# A nanobody against a rhodanese-like protein

Our target is a rhodanese-like domain-containing protein from a Chitinophagales bacterium.

Target sequence: MNTMIPSITLHELKNLLEKDHEKVLLIDVRSKEEFETQHIPGAVNIPASELKELEQNSTERKTIVTICNHGGNRSQNAAQAFRDSGAKNSHYLEGGTAGWFDQETKVSSIH

Starting nanobody, numbered sequentially along the chain: QVQLVESGGGLVQAGGSLRLSCAASGNNLTLAVMGWYRQTPGSQRELVATIVVRRGKFAGNTNYVDSVKGRFTISGDNAKNTVYLQMSSLKPEDTAVYYCNLDVILSPTPVESNYWGQGTQVTVSS

The predicted pose of the binder on its target:
């Protein structure tokens, strides 16, 4: 009943990137315009509309992290689509782009 | 079988320009990312620029690290299956070994998921 689409937190993502950024693939599934306005450094833009018709022939071994504005449906659906295509280590980013940049602007005295 | 062949590195004065090329052996890749990374001794490789490959063609989905925006341009030539990095307004801090990378996400045939070129040295003198 309580099936969850696999996710990764902002903290977990930052740890993965520090450890070995070459083993993580950040895929921003927002529009080109949204991506060009602001995006997580190192992300590649593949809008969700361009991910339909994926085939089951992925050999990707990296951790795929799909990103939208807030970890909503676009990123969750994209992570599922990659998993269905054979990229079994695919997760959506909780908090998305907004969460990433909100964390960077927080004052340390505010928990 | 994918092979990446890099060219175009060299020595150039600050303010100058170079164009790097990376020719890829042809494949009809469903989804992939090509790009350039650079590395100085003692550091991890740094992403420089990427371009998406979709259904065997270079898409207009590009990205750059902030330090090269406005100075470097990544592009592709579908007929030659070649990606380019046009580097302008070069600075001494751009000195590094530049590597071409192909990250294959989806392919109609079994291939490796990741390929690297041999690297090409770029040296910017002041």
């Amino acid at each position: 009943m309580n099936t969850m689409i696999p996710s990764i937190t902002l903290h977990e993502l930052k740890n993965l990137l520090e450890k070995d950024h070459e083993k993580v693939l950040l895929i921003d599934v927002r529009s080109k315009e949204e991506f060009e306005t602001q995006h997580i450094p190192g992300a590649v833009n593949i809008p969700a509309s361009e991910l339909k018709e994926l085939e089951q022939n992925s050999t990707e071994r990296k951790t795929i992290v799909t990103i939208c504005n807030h970890g909503g449906n676009r990123s969750q659906n994209a992570a599922q689509a990659f998993r269905d295509s054979g990229a079994k280590n695919s997760h959506y980013l909780e908090g998305g782009t907004a969460g990433w940049f909100d964390q960077e602007t927080k004052v340390s005295s505010i928990h | 079988q994918v092979q990446l062949v890099e060219s175009g590195g060299g020595l150039v004065q600050a303010g100058g320009s170079l164009r790097l090329s990376c020719a890829a052996s042809g494949n009809n890749l469903t989804l992939a990312v090509m790009g350039w990374y650079r590395q100085t001794p003692g550091s991890q490789r740094e992403l420089v620029a990427t371009i998406v490959v979709r259904r065997g063609k270079f898409a207009g989905n590009t990205n750059y690290v902030d330090s090269v925006k406005g100075r470097f341009t990544i592009s592709g030539d579908n007929a030659k299956n070649t990606v380019y990095l046009q580097m302008s307004s070069l600075k001494p801090e751009d000195t590094a070994v530049y590597y071409c990378n192909l990250d294959v996400i989806l392919s109609p045939t079994p291939v490796e998921s990741n390929y690297w070129g041999q690297g090409t040295q770029v040296t910017v003198s002041s």

Every structure and every effect on binding here is a computed prediction rather than a measurement.

## CDR2 and CDR3

We begin with V52I, and once it is made, the predicted interaction with the target is about the same as in the starting design. In the binder's CDR2, V52 rests against target I46. Isoleucine keeps that contact and also reaches target V44. This hydrophobic patch seems to have room for the extra carbon without rewarding it, so the starting design remains our running best.

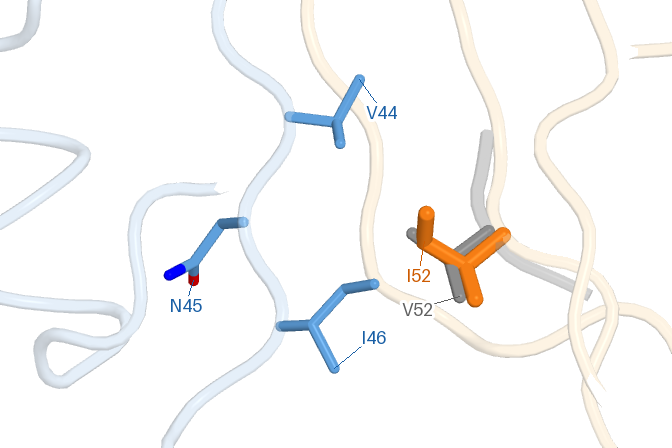
V52I beside target V44, N45 and I46, with the old side chain in gray, the new one in orange and target residues in blue. Each close-up shows one of several predicted models, with close polar atoms joined by dashes; only those that persist from model to model count as bonds in the text.

The predicted outcome of V52T+L106S+E112I+S113K is a loss of engagement. Threonine gives up the packing on target I46, and in CDR3, isoleucine removes the salt bridge to target R61. As the pose shifts, binder S106 hydrogen-bonds to the backbone of target E55, and binder K113 meets target S58 and E60. These gains apparently fall short, though we cannot blame any one mutation.

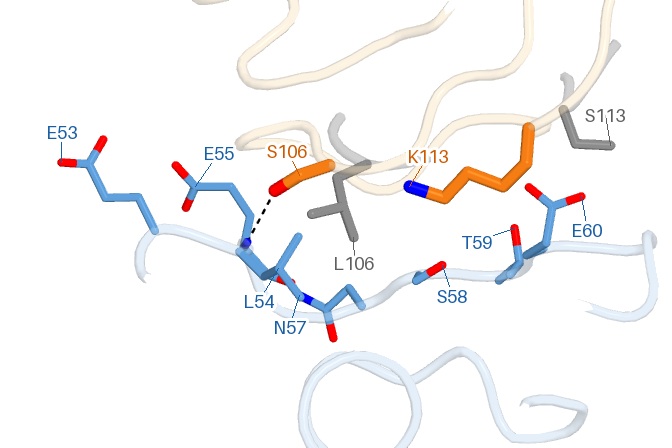
L106S+S113K with target E53, L54, E55 and N57 through E60.

Against the target, the L106M variant is predicted to perform on par with the running best. The leucine lies against target L54 and S58, while methionine, in a shifted pose, reaches target S58, E60, I64, F82, S85 and A87. Meanwhile, binder I105 leaves target F82, and binder framework residue R45 loses its bonds to target H21 and E22. The wider reach looks like an even trade.

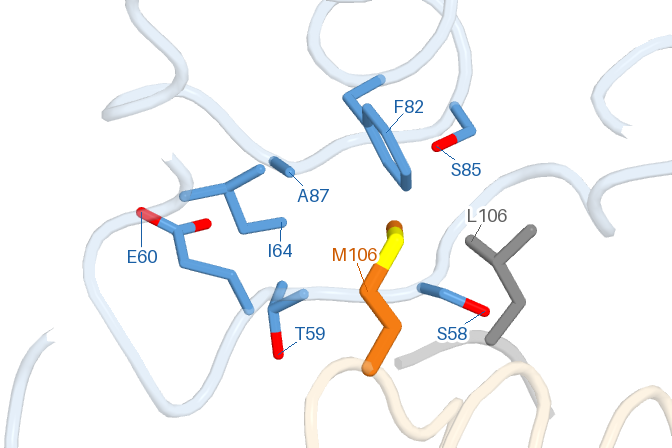
L106M among target S58, E60, I64, F82, S85 and A87.

## Binder position 54 and target E50

After R54I, the computed affinity is about the same. This CDR2 arginine packs against target E50 and forms a salt bridge with it, and isoleucine keeps only the packing. The binder moves, gaining a backbone hydrogen bond from its S107 to target T59, but losing its R45 bonds and the contact of its I105 with target F82. The salt bridge from this position appears dispensable.

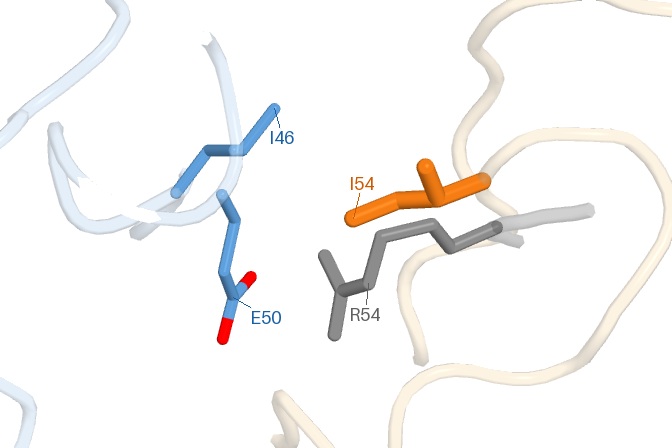
R54I next to target I46 and E50.

For the binder carrying R54L, the modelled association is on par with the running best. Leucine also lies against target E50 with no charge to offer. The pose adjusts so that binder T30 hydrogen-bonds to target E55 and binder R55 to the backbone of target K52, while binder L31 leaves target I46 and binder R45 again lets go.

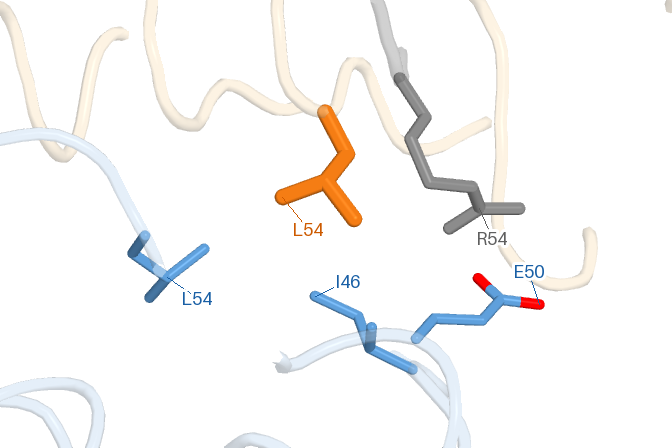
R54L with target I46, E50 and L54.

With L29F+R54I+S107A+T109V, the predicted interface is likely equal to that of the running best. Binder positions 29 and 109 make no lasting contact before or after, and the isoleucine again keeps only the packing on target E50. Where binder S107 only grazes target N57, alanine forms a backbone hydrogen bond with target T59. The binder's R45 bonds are lost, and we still carry nothing forward.

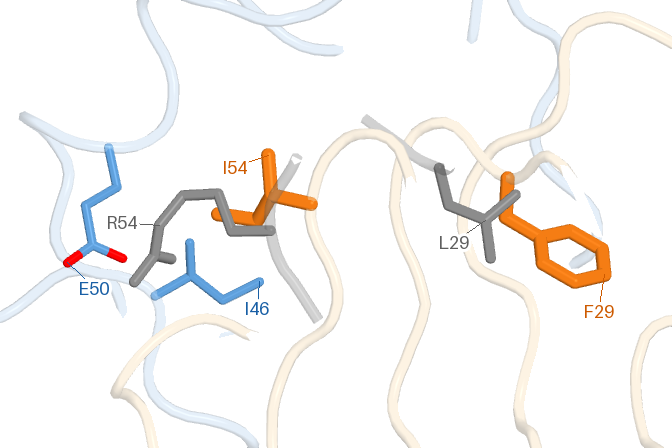
L29F+R54I, shown with target I46 and E50.

Once R54Y is made, the predicted interaction stays level with the running best. Tyrosine replaces the salt bridge to target E50 with a hydrogen bond and leans on target I46. The binder repositions, and its V33 moves from target V44 to K62. So position 54 seems to accept quite different side chains, with the pose adapting around them.

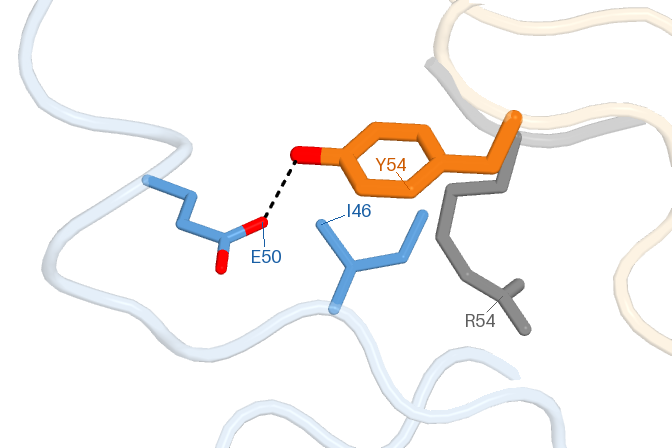
R54Y near target I46 and E50, with the old binder superimposed on the new pose.

## The binder loops along target E53 to R61

For V104W+L106P+P108T+S113T, the computed outcome is a loss of engagement. Binder positions 104 and 113 stay at the margin, near target E60. Proline at 106 keeps the contacts with target L54 and S58 and adds F82, while threonine at 108 gains a backbone hydrogen bond to target E55. These contacts do not explain the loss, although relocating a proline could strain CDR3.

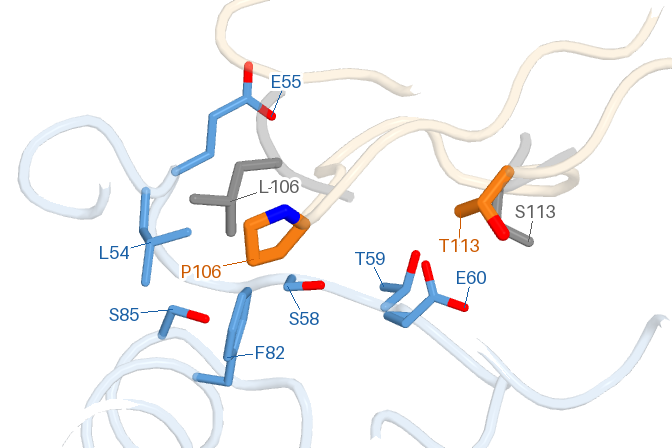
L106P+S113T with target L54, E55, S58, T59, E60 and F82.

The T30S+L31W+V104P+S107A variant is predicted to perform better than the running best. In CDR1, serine gains a hydrogen bond to target E55. Where leucine touches target I46 and F82, tryptophan spreads across target I46, E53 and L54 and also hydrogen-bonds to E55. A broad ring with a hydrogen bond donor plausibly suits this partly hydrophobic, partly acidic surface.

In CDR3, the proline hardly meets the target, while the alanine pairs backbones with target T59. The pose shifts, costing the binder its R45 bonds but bringing its D103 and V111 to target R61 and its P110 to target T59. We cannot divide the credit, and all four mutations enter the new running best.

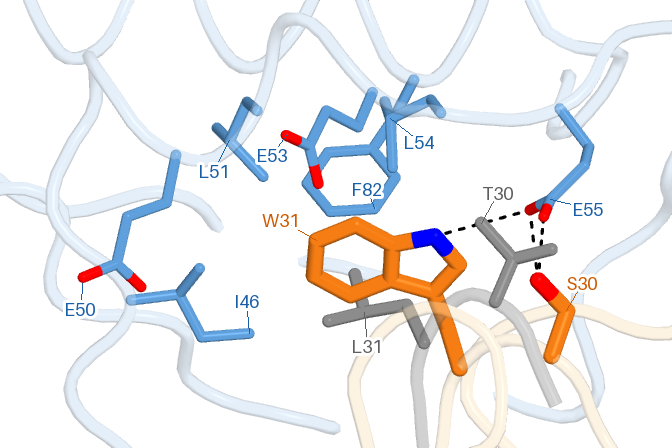
T30S+L31W among target I46, E50, L51, E53, L54, E55 and F82.

After P108S, the predicted affinity is lower. Proline and serine both just brush target N57, so contacts offer no explanation. Perhaps the rigid proline helps CDR3 hold its shape, and it stays in the running best.

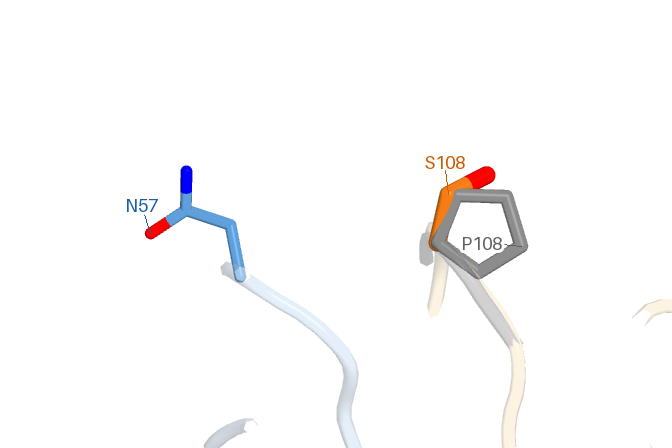
P108S beside target N57.

For the binder carrying S30G, the expected association matches the running best. Glycine has no hydroxyl, so the hydrogen bond to target E55 gives way to a glancing contact. That bond apparently contributes little on its own, but with no gain from the change, we keep the serine.

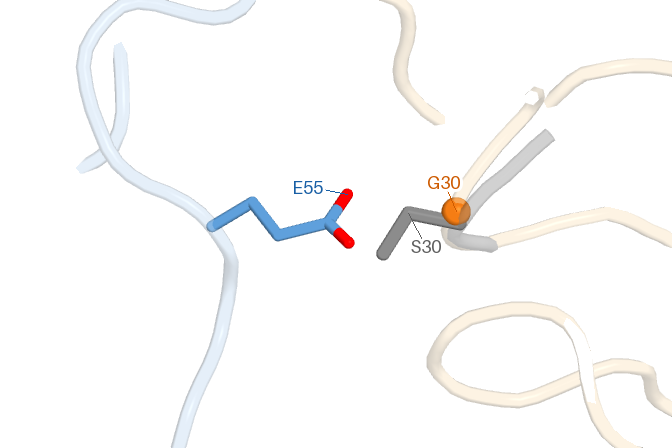
S30G beside target E55.

With R55N+I105V+V111E+S113D, the modelled interface is likely far worse than that of the running best. Binder R55 has a salt bridge to target E55 and both packs against and hydrogen-bonds to target E53, whereas asparagine scarcely reaches E53. The shorter valine at 105 keeps target F82 but loses L25. Glutamate at 111 gives up the packing on target R61, although aspartate at 113 gains a backbone hydrogen bond to that arginine. Charge pairing and packing erode together, so either could be responsible.

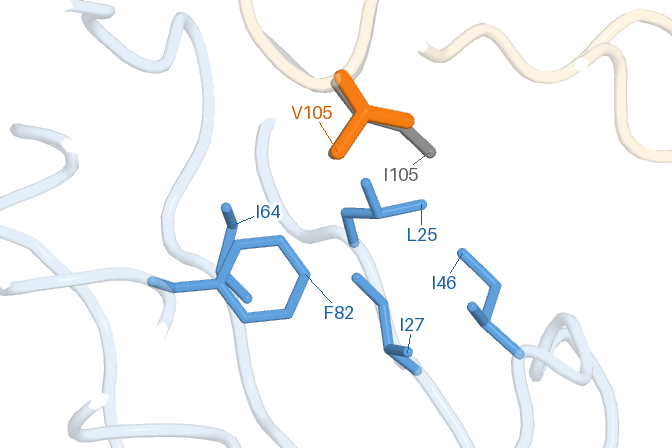
I105V among target L25, I27, I46, I64 and F82.

Once N114S is made, the predicted interaction is strengthened. The asparagine sits against target R61, while the smaller serine hardly touches it, and binder E112 gains a backbone hydrogen bond to that same arginine. Trimming the side chain may let the arginine settle against the CDR3 backbone. N114S joins the running best.

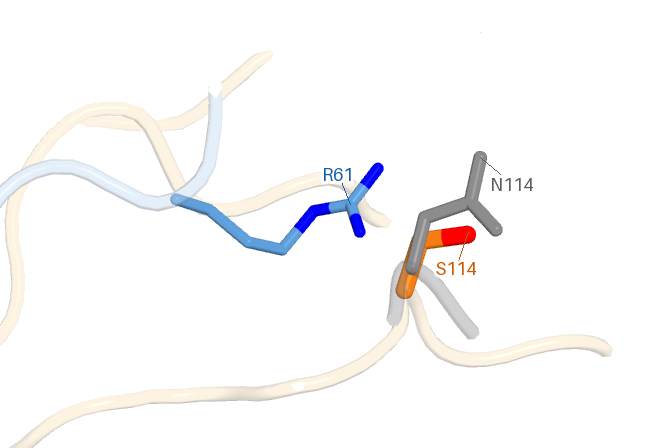
N114S next to target R61.

The predicted outcome of R55H+L106Y+T109I+S113N is a large loss of engagement. Histidine gives up the salt bridge that binder R55 now makes with target E53. Tyrosine extends to target S85 and A87, asparagine rests on target R61, and binder position 109 stays peripheral. Elsewhere, the binder's W31, D103 and I105 lose their contacts with target L51, R61 and F82, respectively. The lost charge and crowding by tyrosine are both possible causes.

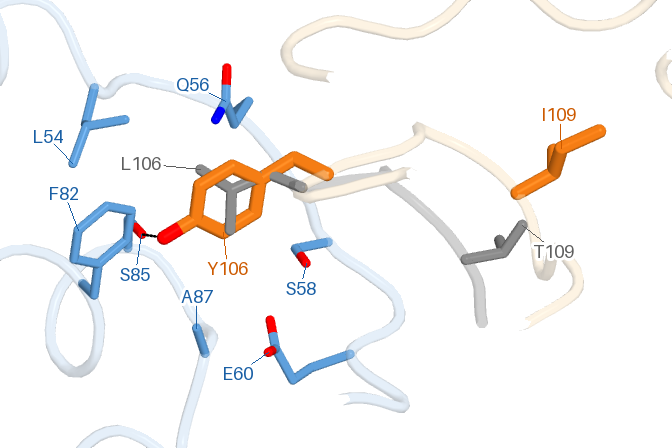
L106Y+T109I with target L54, S58, E60, F82, S85 and A87.

## CDR1 and CDR2 along target V44 to E55

The R55Y variant is predicted to perform far worse than the running best. Tyrosine lies against target E53 and E55 and hydrogen-bonds to the E53 backbone, but it cannot replace the arginine's salt bridge to E53. CDR3 also loses contacts with target T59 and R61. Here binder position 55 changes alone, and together with the asparagine and histidine variants, the result suggests that this acidic loop prefers a positive partner.

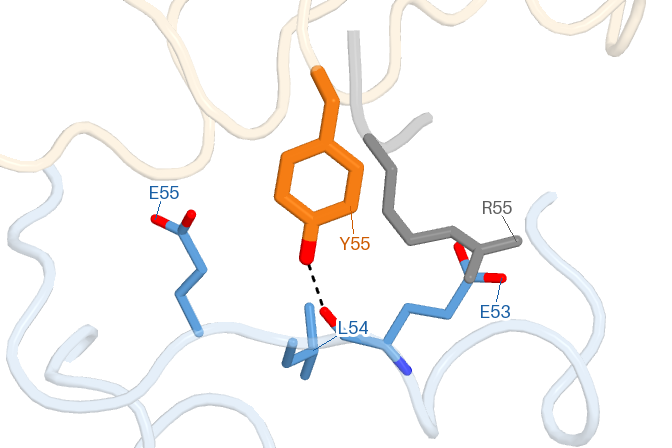
R55Y against target E53, L54 and E55.

After R54I, made this time on the current running best, the computed affinity is higher. Isoleucine gives up the salt bridge to target E50 but packs against both E50 and I46. Binder R55 takes over that salt bridge, and binder V52 reaches target V44, although binder N61 loses hydrogen bonds to target N45 and E50. The same mutation makes no difference in the starting design, so its benefit seems to depend on the mutations adopted since. We carry it forward.

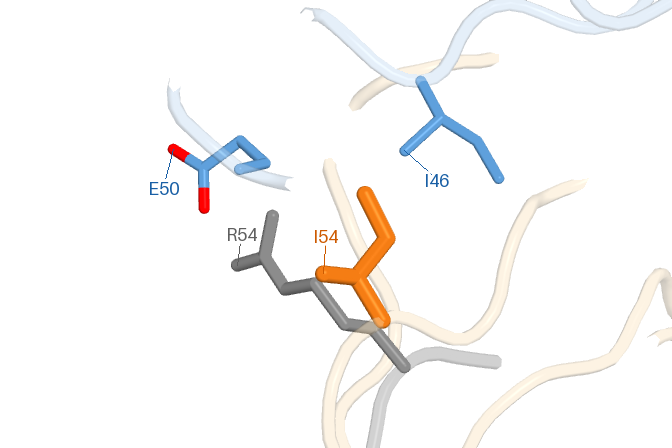
R54I alongside target I46 and E50.

For the binder carrying V33R, the modelled association is strongly disfavored relative to the running best. Like valine, arginine contacts target V44, and it adds a hydrogen bond to the backbone of target G42. But despite some new contacts elsewhere, the binder's S30, V52 and I54 lose their packing on target E55, V44 and I46, respectively. A long, charged side chain probably disturbs the fit around this hydrophobic patch, so valine stays.

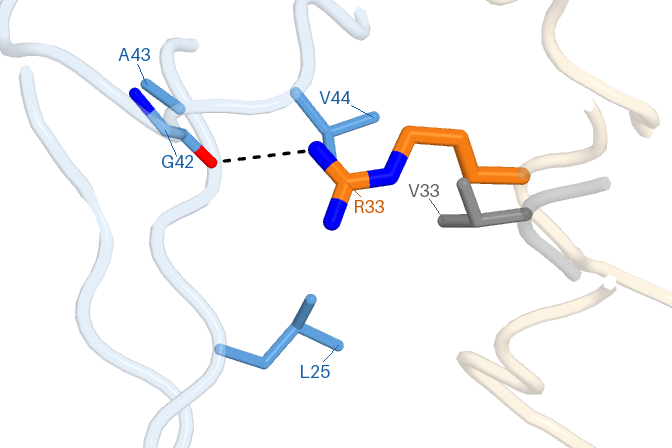
V33R with target L25, G42, A43 and V44.

## The whole interface

The best design overall carries T30S+L31W+R54I+V104P+S107A+N114S. It is predicted to engage the target far better than the starting nanobody, and its interface is modelled with confidence.

Final sequence: QVQLVESGGGLVQAGGSLRLSCAASGNNLSWAVMGWYRQTPGSQRELVATIVVIRGKFAGNTNYVDSVKGRFTISGDNAKNTVYLQMSSLKPEDTAVYYCNLDPILAPTPVESSYWGQGTQVTVSS

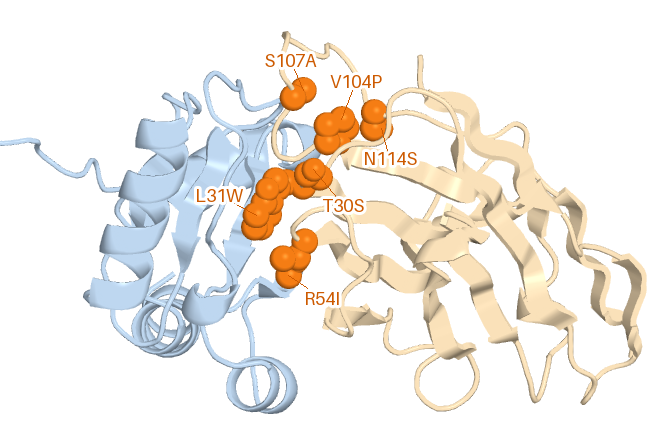
The final complex, with the target in pale blue, the binder in pale orange and side chains that differ from the start as orange spheres.

So what does this target want from a binder? The predictions favor compact hydrophobic side chains at binder positions 33, 52 and 54, covering target V44 and I46. Beside them, they favor arginine at binder position 55, facing the acidic stretch of target E50, E53 and E55.

The favored design also places binder W31 on target L51 and L54, and the aliphatic binder residues I105 and L106 around target F82, though the individual contributions of W31 and I105 are untested. Along CDR3, binder D103 pairs with target R61 and K62, and the backbones of binder A107 and E112 meet target T59 and R61. In this loop, the predictions prefer proline over serine at 108, and serine over asparagine at 114.

They argue against removing the positive charge at binder position 55, putting a long, charged residue at 33, or adding new contacts at the expense of the packing and salt bridges around them.